Side-chain preferences of a minibinder against a SnoaL-like polyketide cyclase

The target is a bacterial SnoaL-like polyketide cyclase. Its binding site combines a loop running from Thr38 to Ile43, a helical stretch carrying Trp52, Asp55 and Ile56, and further surface around Pro60, Pro96, Gly130, Trp138 and Val139. All structures and binding outcomes reported here come from computation, and none has been measured.

Target sequence: MSAFQNATEFFHACESGRGWEACRGFAEHDAGFDSQATALTDISTLEAYTHWMHDIIHGPLSGSQYELNEATYDNENNTAIFFGTFFGVHSGEGGPIAPTGKKCASHYVYVMRLSDEGKITHMTKIWNDGWALAELGWV

Starting binder sequence: DDDEEEEEEERKFFFFFRLYFNVLIIRLRRNGFKGTIESFDLDGDTVFKVKVENGENEEAREEVKKAQKKYKKARRRRRRRR

Computed backbone of the complex, before any changes:
Amino acid sequence: MSAFQNATEFFHACESGRGWEACRGFAEHDAGFDSQATALTDISTLEAYTHWMHDIIHGPLSGSQYELNEATYDNENNTAIFFGTFFGVHSGEGGPIAPTGKKCASHYVYVMRLSDEGKITHMTKIWNDGWALAELGWV
Amino acid sequence: DDDEEEEEEERKFFFFFRLYFNVLIIRLRRNGFKGTIESFDLDGDTVFKVKVENGENEEAREEVKKAQKKYKKARRRRRRRR
């Protein structure tokens, strides 16, 4: 399976909220994570990020869906870039307020670095968390 | 049985408070607060710390103190059940 195919499988497993056990096969065990989004600044490993995605999707945003809008792979730098949209619905418990039924349509970008063996070594999320969380009524 | 339930409650506990603090920071920043939330394990217990960098922070400090008090109370209740 190509590095781009591995990155794409990770994307779908992560965004479906299947958690680290479904995602780990596509990544280095110690793969890193970072984001400038305030909601994610204390998450520094890819594993922790997949737990966060699992928990948000199976908790406060349990009615949510996603779409992969664009994807590309830079062979020179072993880098995958995904532009996605998260259609959040605040239908579940475990959020900062009680369920409101409010929805968001939130754009984001994943930049994934891959090893020569095709495993993810680092992911950066570019995300306007303030916009998305305001649409949900959390901020 | 008790171990499995305790582990699941712990995951929910930290997810909730991580989200709660991050949402609080975003709200406060819309009102001029400059700061970040840090979290780290301390002997198997997650500790949340808010660093204030600059700007007007007195009202924000009170909100953060209230949130941290809620966290500490919830954490103590979980520890007593262990």

The 82-residue binder initially meets the site through its first helix. Every mutation is in the binder, and each variant is built from and compared with the reference, meaning the best design up to that point.

The Asn22→Ala substitution enhances predicted affinity for the target. Asn22, in the first helix, hydrogen-bonds to the backbone of target Ala39. Alanine gives up that bond but rests against both Thr38 and Ala39, while binder Arg18 gains contact with target Ile43 and binder Ile26 with target Gly130. The smaller side chain probably lets the helix settle closer. This variant becomes the reference.

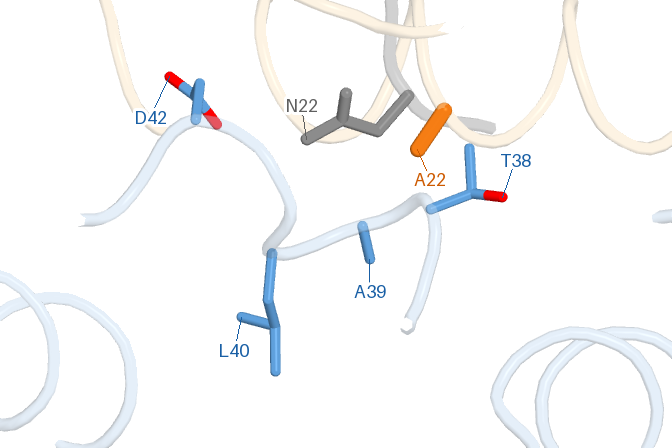
Asn22→Ala beside target Thr38, Ala39, Leu40 and Asp42, with the old side chain in gray, the new one in orange and target residues in blue. Only one of the repeated predictions is pictured each time, with dashes for its possible hydrogen bonds; the text goes by what most predictions agree on, which may be fewer bonds.

With Phe15→Ser and Leu19→Glu in place, the target is predicted to be engaged far worse than by the reference. Phe15 lies against target Trp52, Asp55, Ile56 and Pro60, and Leu19, one turn along, against Pro96 and Trp138. The variant has no reliable bound position. Polar groups plausibly suit this largely nonpolar surface poorly, although the two effects cannot be separated.

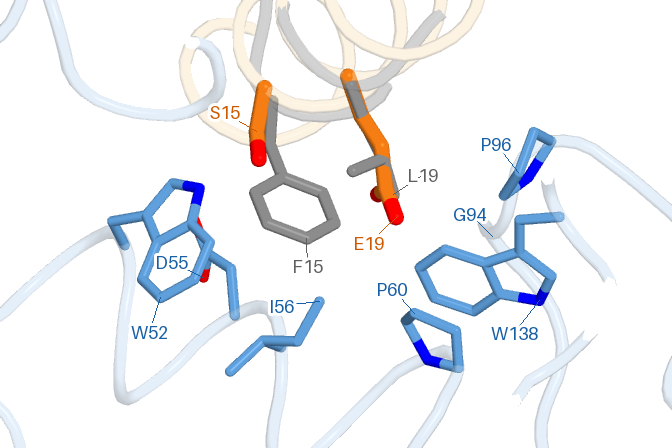
Phe15→Ser and Leu19→Glu, overlaid on the reference pose, near target Trp52, Ile56, Pro96 and Trp138.

Phe15→Tyr leaves the design a much weaker binder in the model. Tyrosine keeps the contacts with target Trp52, Asp55 and Ile56 but loses Pro60. The only chemical difference is a hydroxyl, which suggests that the pocket has little room for extra length or polarity.

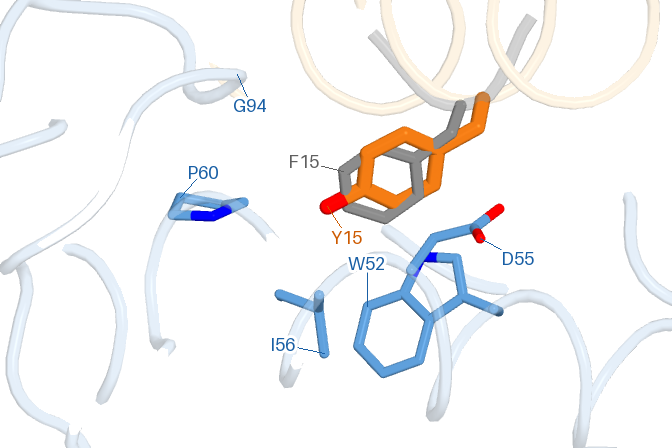
Phe15→Tyr among target Trp52, Asp55, Ile56 and Pro60.

When Phe15→Leu and Arg27→Gln are introduced into the reference, predicted binding improves. Leucine retains all of the phenylalanine's partners. Gln27 still touches target Val139 but lacks the arginine's hydrogen bond to the Trp138 backbone. Binder Arg11, Arg18 and Leu19 gain contacts with target Asp55, Ala39 and Ile56, respectively. A more compact residue at 15 may seat the helix better, but neither mutation is tested alone. Both are carried forward.

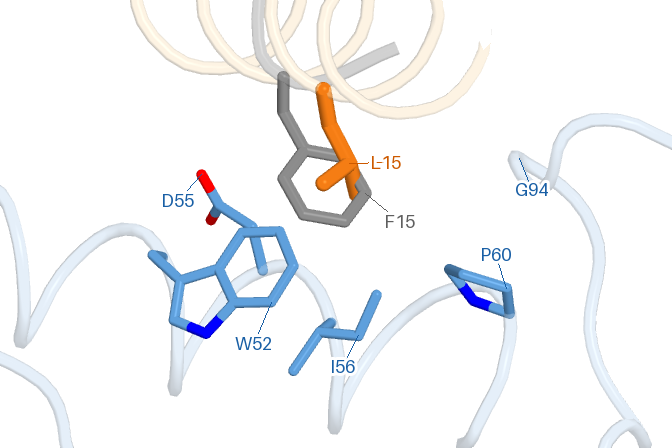
Phe15→Leu among target Trp52, Asp55, Ile56 and Pro60.

Under Leu15→Lys, the interface is expected to become much weaker. The leucine's fit against target Trp52, Asp55, Ile56 and Pro60 gives way to an uncertain binding geometry. Although Asp55 could in principle pair with lysine, burying a charge among the other residues probably costs more than that would return.

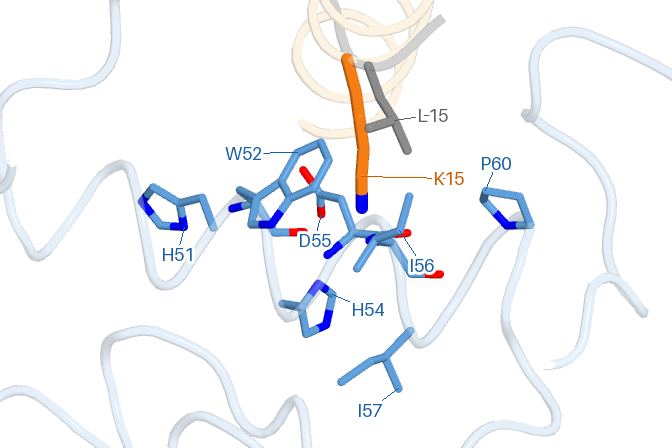
Leu15→Lys, overlaid on the reference pose, near target Trp52, Asp55, Ile56 and Pro60.

The Phe16→Leu and Ile26→Glu substitutions together reduce predicted affinity. Position 16 touches target Gly95 with either side chain. Glu26 keeps the isoleucine's contacts with target Gly130 and Val139 but loses Thr38. Binder Arg18 gains contact with target Asp42, whereas binder Leu19 leaves Ile56, Val23 leaves Pro96, and Ile37 loses its backbone hydrogen bond to Thr41. The reference is retained.

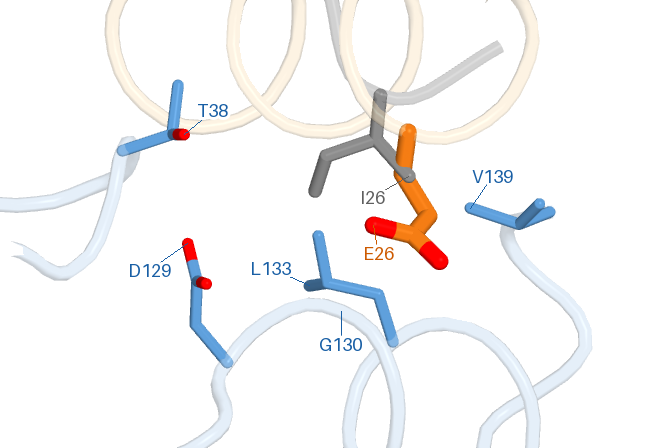
Ile26→Glu near target Thr38, Asp129, Gly130, Leu133 and Val139.

With Ile26→Glu alone, the modelled target is engaged less well than by the reference, so this mutation suffices for a loss. Contact with target Thr38 again disappears, as do binder Leu19's contact with Ile56 and binder Ile37's hold on Thr41 and Asp42. Binder Asp41 also comes close to the like charge of target Asp42. A branched hydrocarbon appears to bridge Thr38 and Val139 better than a carboxylate does.

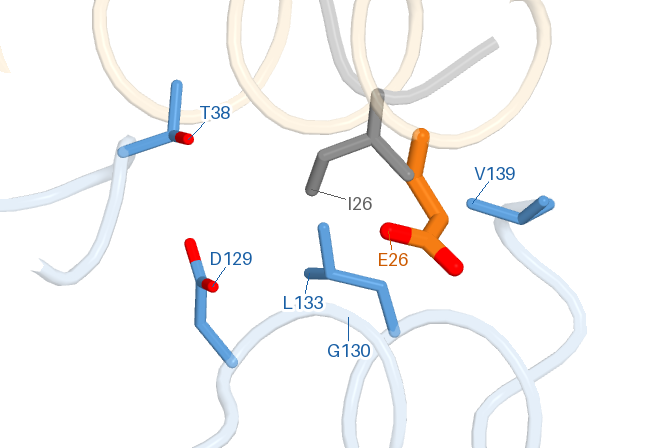
Ile26→Glu near target Thr38, Gly130 and Val139.

Leu19→Lys yields a far weaker predicted binder. In the reference, Leu19 sits in the middle of the interface among target Trp52, Ile56, Pro96 and Trp138. With lysine, the model cannot place the binder with any certainty. These nonpolar neighbours offer no countercharge, which is the likely reason.

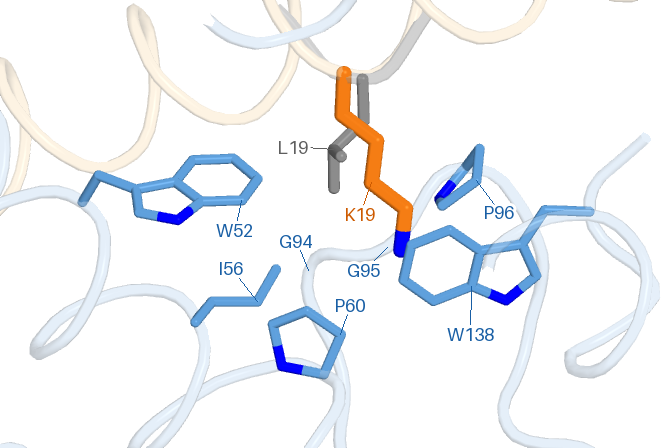
Leu19→Lys, overlaid on the reference pose, among target Trp52, Ile56, Pro96 and Trp138.

When Lys12→Leu and Ile26→Glu are introduced together, computed binding is greatly weakened. No dependable complex emerges to replace the one in which Ile26 meets target Thr38, Gly130 and Val139. The loss exceeds that from Ile26→Glu alone, implicating Lys12→Leu in this combination. Lys12 has no persistent target partner, however, so the contacts do not explain the difference.

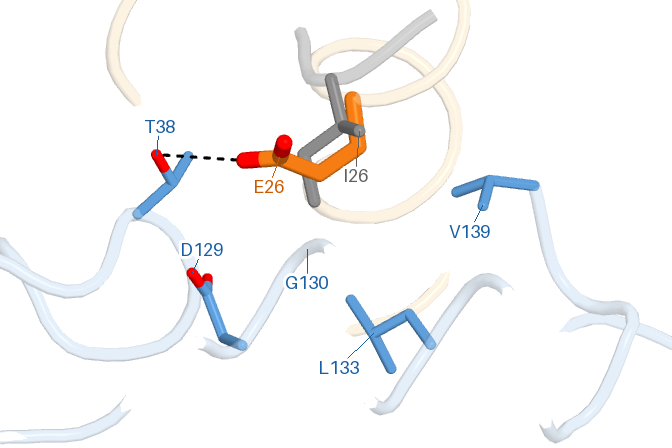
Ile26→Glu with target Thr38, Gly130, Leu133 and Val139.

Under Leu15→Arg, the predicted interface becomes far weaker. As with lysine, the contacts with target Trp52, Asp55, Ile56 and Pro60 are replaced by no well-defined arrangement. The agreement between the two basic residues supports the view that this pocket needs a nonpolar occupant despite the adjacent aspartate.

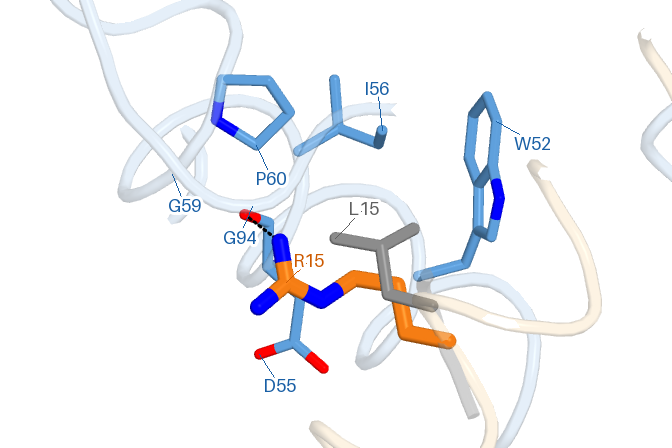
Leu15→Arg near target Trp52, Asp55, Ile56 and Pro60.

The Tyr20→Lys and Asn31→Arg substitutions lower predicted affinity. Neither original helix residue contacts the target consistently, and Arg31 does not either. Lys20 reaches target Pro96 and hydrogen-bonds to its backbone, but binder Arg18 loses contact with target Ala39 and binder Ile37 with target Asp42. The new bond may not compensate for a looser hold on that loop, and neither mutation is kept.

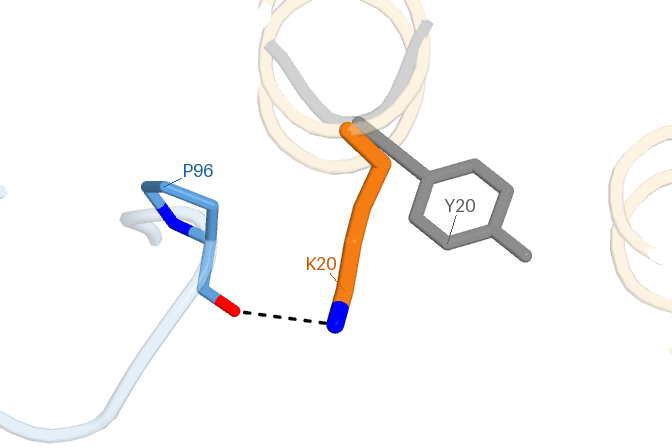
Tyr20→Lys beside target Pro96.

With Arg18→Leu and Glu38→Asp in place, the target is expected to be engaged much less well. Arg18 forms a salt bridge with target Asp42, hydrogen-bonds to the Ala39 backbone and lies against Ile43 and Trp52. Leucine only grazes these residues. Binder Glu38, in the first strand, loses a marginal contact with Asp42 on shortening, and binder Ile37 releases Thr41 and Asp42. Loss of the arginine's reach and charge is the likelier cause, though it is not isolated.

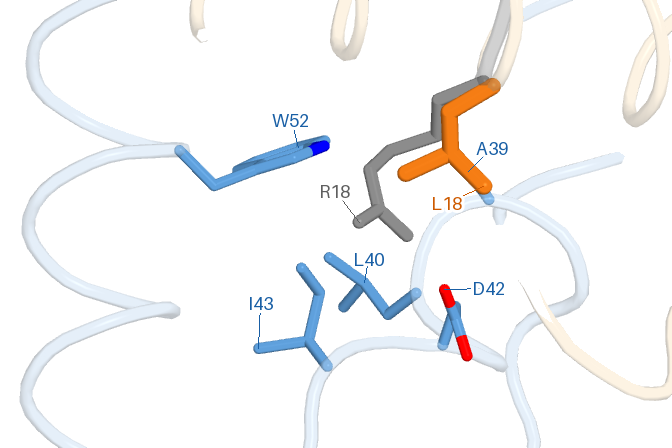
Arg18→Leu near target Ala39, Asp42, Ile43 and Trp52.

Arg29→Tyr leaves the design a much weaker binder by prediction. Arg29, late in the first helix, both hydrogen-bonds to target Thr38 and rests against it, whereas tyrosine makes only a glancing contact. The rigid ring apparently cannot present a donor where the flexible arginine does.

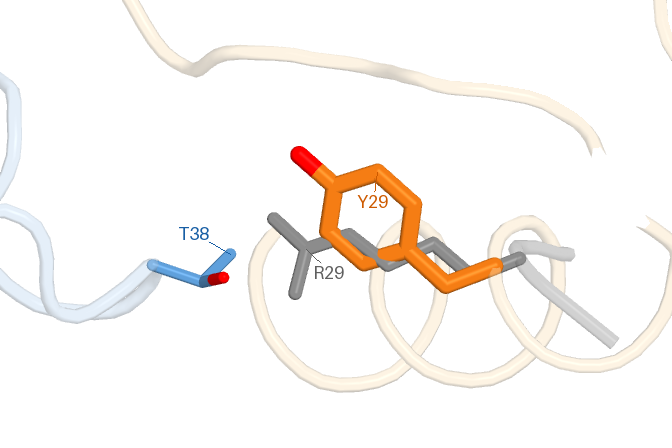
Arg29→Tyr beside target Thr38.

When Ile37→Tyr is introduced, modelled binding is severely weakened. Ile37, in the first strand, hydrogen-bonds through its backbone to target Thr41 and touches Asp42. The tyrosine variant lacks a credible bound position. Tyrosine has the same backbone groups, so the likely difficulty is its bulk, or the loss of a β-branched residue that favors strand geometry.

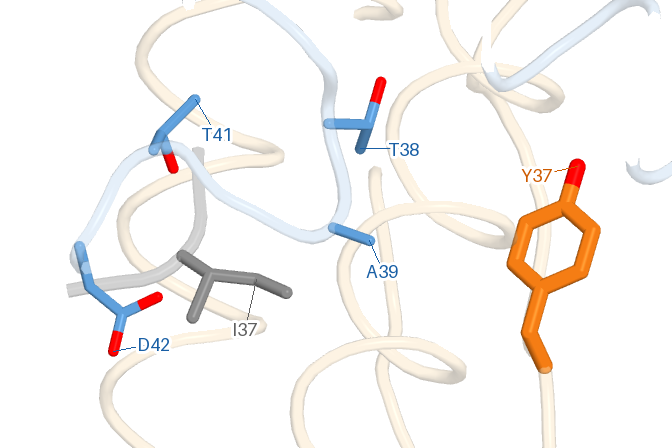
Ile37→Tyr, overlaid on the reference pose, near target Thr38, Ala39, Thr41 and Asp42.

Under Leu15→Ala and Leu19→Met, the computed interface becomes much weaker. The two leucines together cover target Trp52, Ile56, Pro60, Pro96 and Trp138, and without them the binder's placement is unresolved. Both replacements are nonpolar, so hydrophobicity alone seems insufficient. Alanine may underfill its pocket or methionine may fit poorly, and this variant does not distinguish the two.

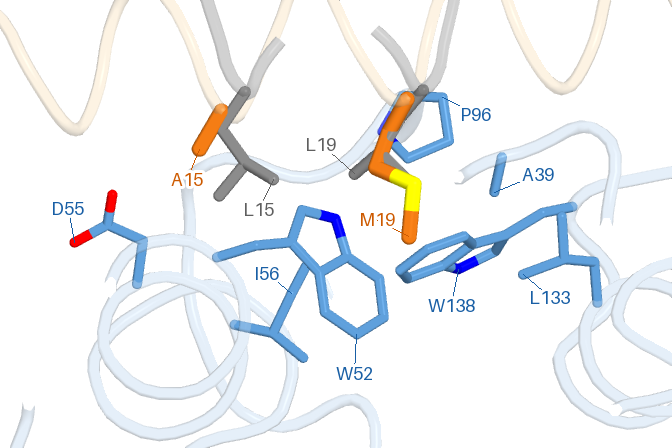
Leu15→Ala and Leu19→Met near target Trp52, Ile56, Pro96 and Trp138.

The Thr36→Arg and Lys73→Glu substitutions enhance predicted affinity. Thr36, in the first strand, only brushes target Thr41, whereas the longer arginine lies against it, and binder Ile37 gains contact with target Ala39. Position 73, in the second helix, has no steady target contact in either form. A closer fit of strand to loop is a plausible explanation, but an indirect contribution from Glu73 cannot be excluded. Both mutations enter the reference.

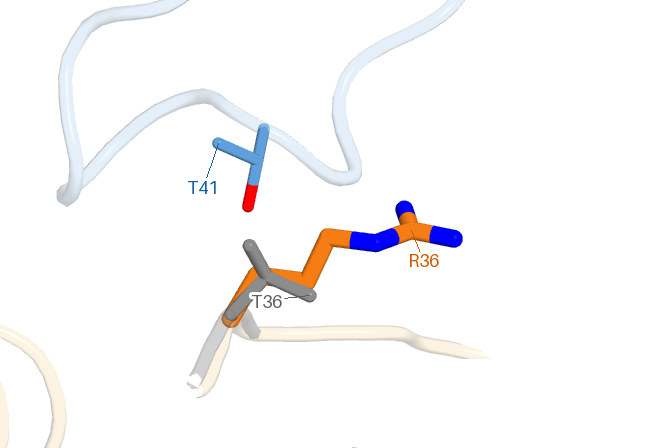
Thr36→Arg beside target Thr41.

With Ser39→Ala and Ala67→Leu in place, predicted engagement of the target is far poorer than for the reference. Binder Ser39, in the first strand, hydrogen-bonds to target Asp42, while Ala67, in the second helix, has no regular target partner. The variant cannot be positioned reliably. Removing the hydroxyl may cost that bond, or the larger leucine may disturb the binder's own fold.

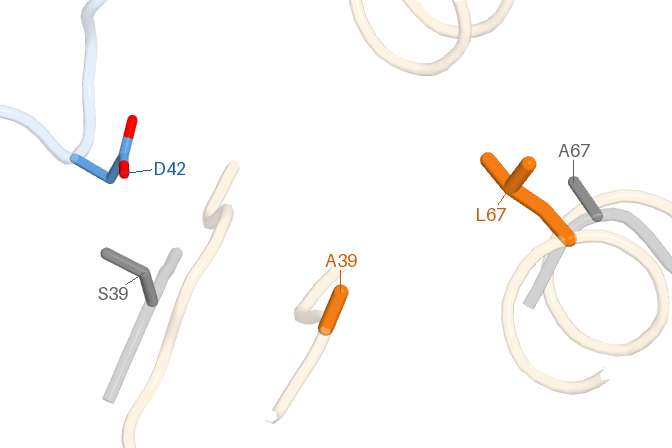
Ser39→Ala and Ala67→Leu, overlaid on the reference pose, with target Asp42.

Ile26→Glu combined with Lys72→Arg gives a much weaker predicted binder. Glu26 once more keeps target Gly130 and Val139 but loses Thr38, and position 72 in the second helix makes no lasting contact before or after. Binder Arg30 gains target Val139, but binder Leu15 loses Ile56, and both Arg18 and Leu19 lose Trp52. The glutamate may shift the helix away from its central contacts, although the role of Arg72 is undetermined.

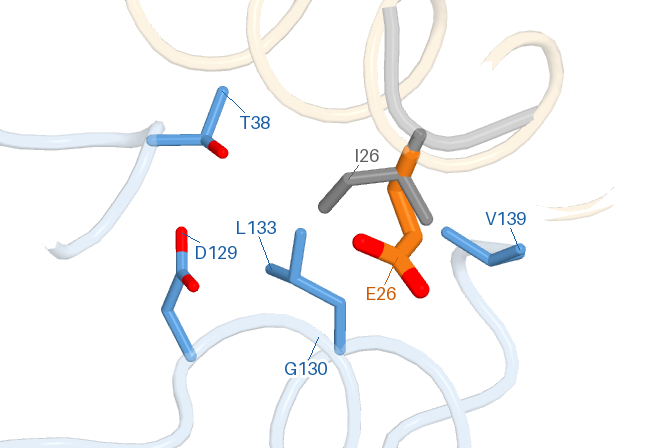
Ile26→Glu near target Thr38, Asp129, Gly130 and Val139.

When Glu10→Leu and Thr46→Leu are introduced, binding is predicted to weaken sharply, and no trustworthy complex is obtained. Neither Glu10 in the first helix nor Thr46 in the second strand holds a steady contact with the target, so the contacts do not account for this result. An effect on the binder's fold is possible.

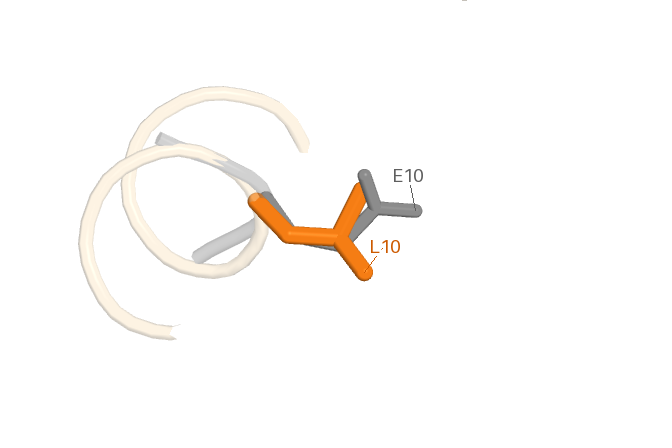
Glu10→Leu, with no target residue close enough to be drawn.

The best design overall carries Phe15→Leu, Asn22→Ala, Arg27→Gln, Thr36→Arg and Lys73→Glu. It is predicted to bind far better than the starting design, and its interface is modelled with confidence.

Final binder sequence: DDDEEEEEEERKFFLFFRLYFAVLIIQLRRNGFKGRIESFDLDGDTVFKVKVENGENEEAREEVKKAQKKYKEARRRRRRRR

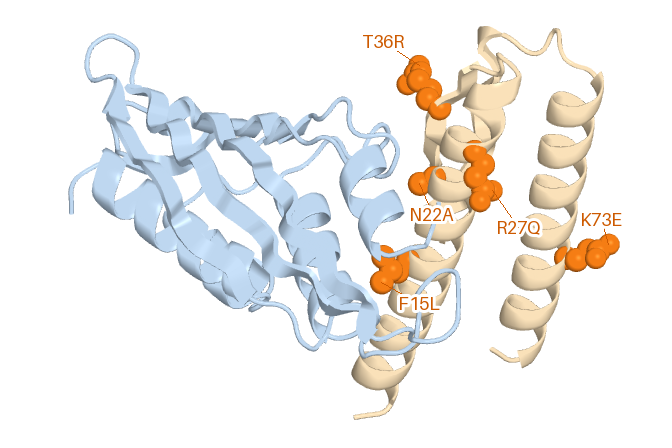
The final complex, with the target in pale blue, the binder in pale orange and side chains that differ from the start as orange spheres.

For this target, the predictions favor a helix with a closely fitted nonpolar face. Leucines at binder positions 15 and 19 cover the target patch around Trp52, Ile56, Pro60, Pro96 and Trp138, and Val23 extends that cover to Val139. A small alanine at 22 and an isoleucine at 26 suit the surface around target Thr38. At the margins, the favored design uses polar groups with specific partners: binder Arg11 pairs with target Asp55, Arg18 with Asp42 and the Ala39 backbone, and Arg29 with Thr38. The binder's first strand adds a further hold on the same target loop, with Arg36 against Thr41, Ile37 bonded to Thr41 through its backbone, and Ser39 bonded to Asp42.

The predictions disfavor basic residues at 15 or 19, glutamate at 26, and tyrosine at 15, 29 or 37. Variants that remove Arg18 or Ser39, or shrink position 15 to alanine or serine, also fare poorly, though each carries a second mutation. The same caveat applies to leucines placed outside the interface, which appear only in variants with much weaker predicted binding.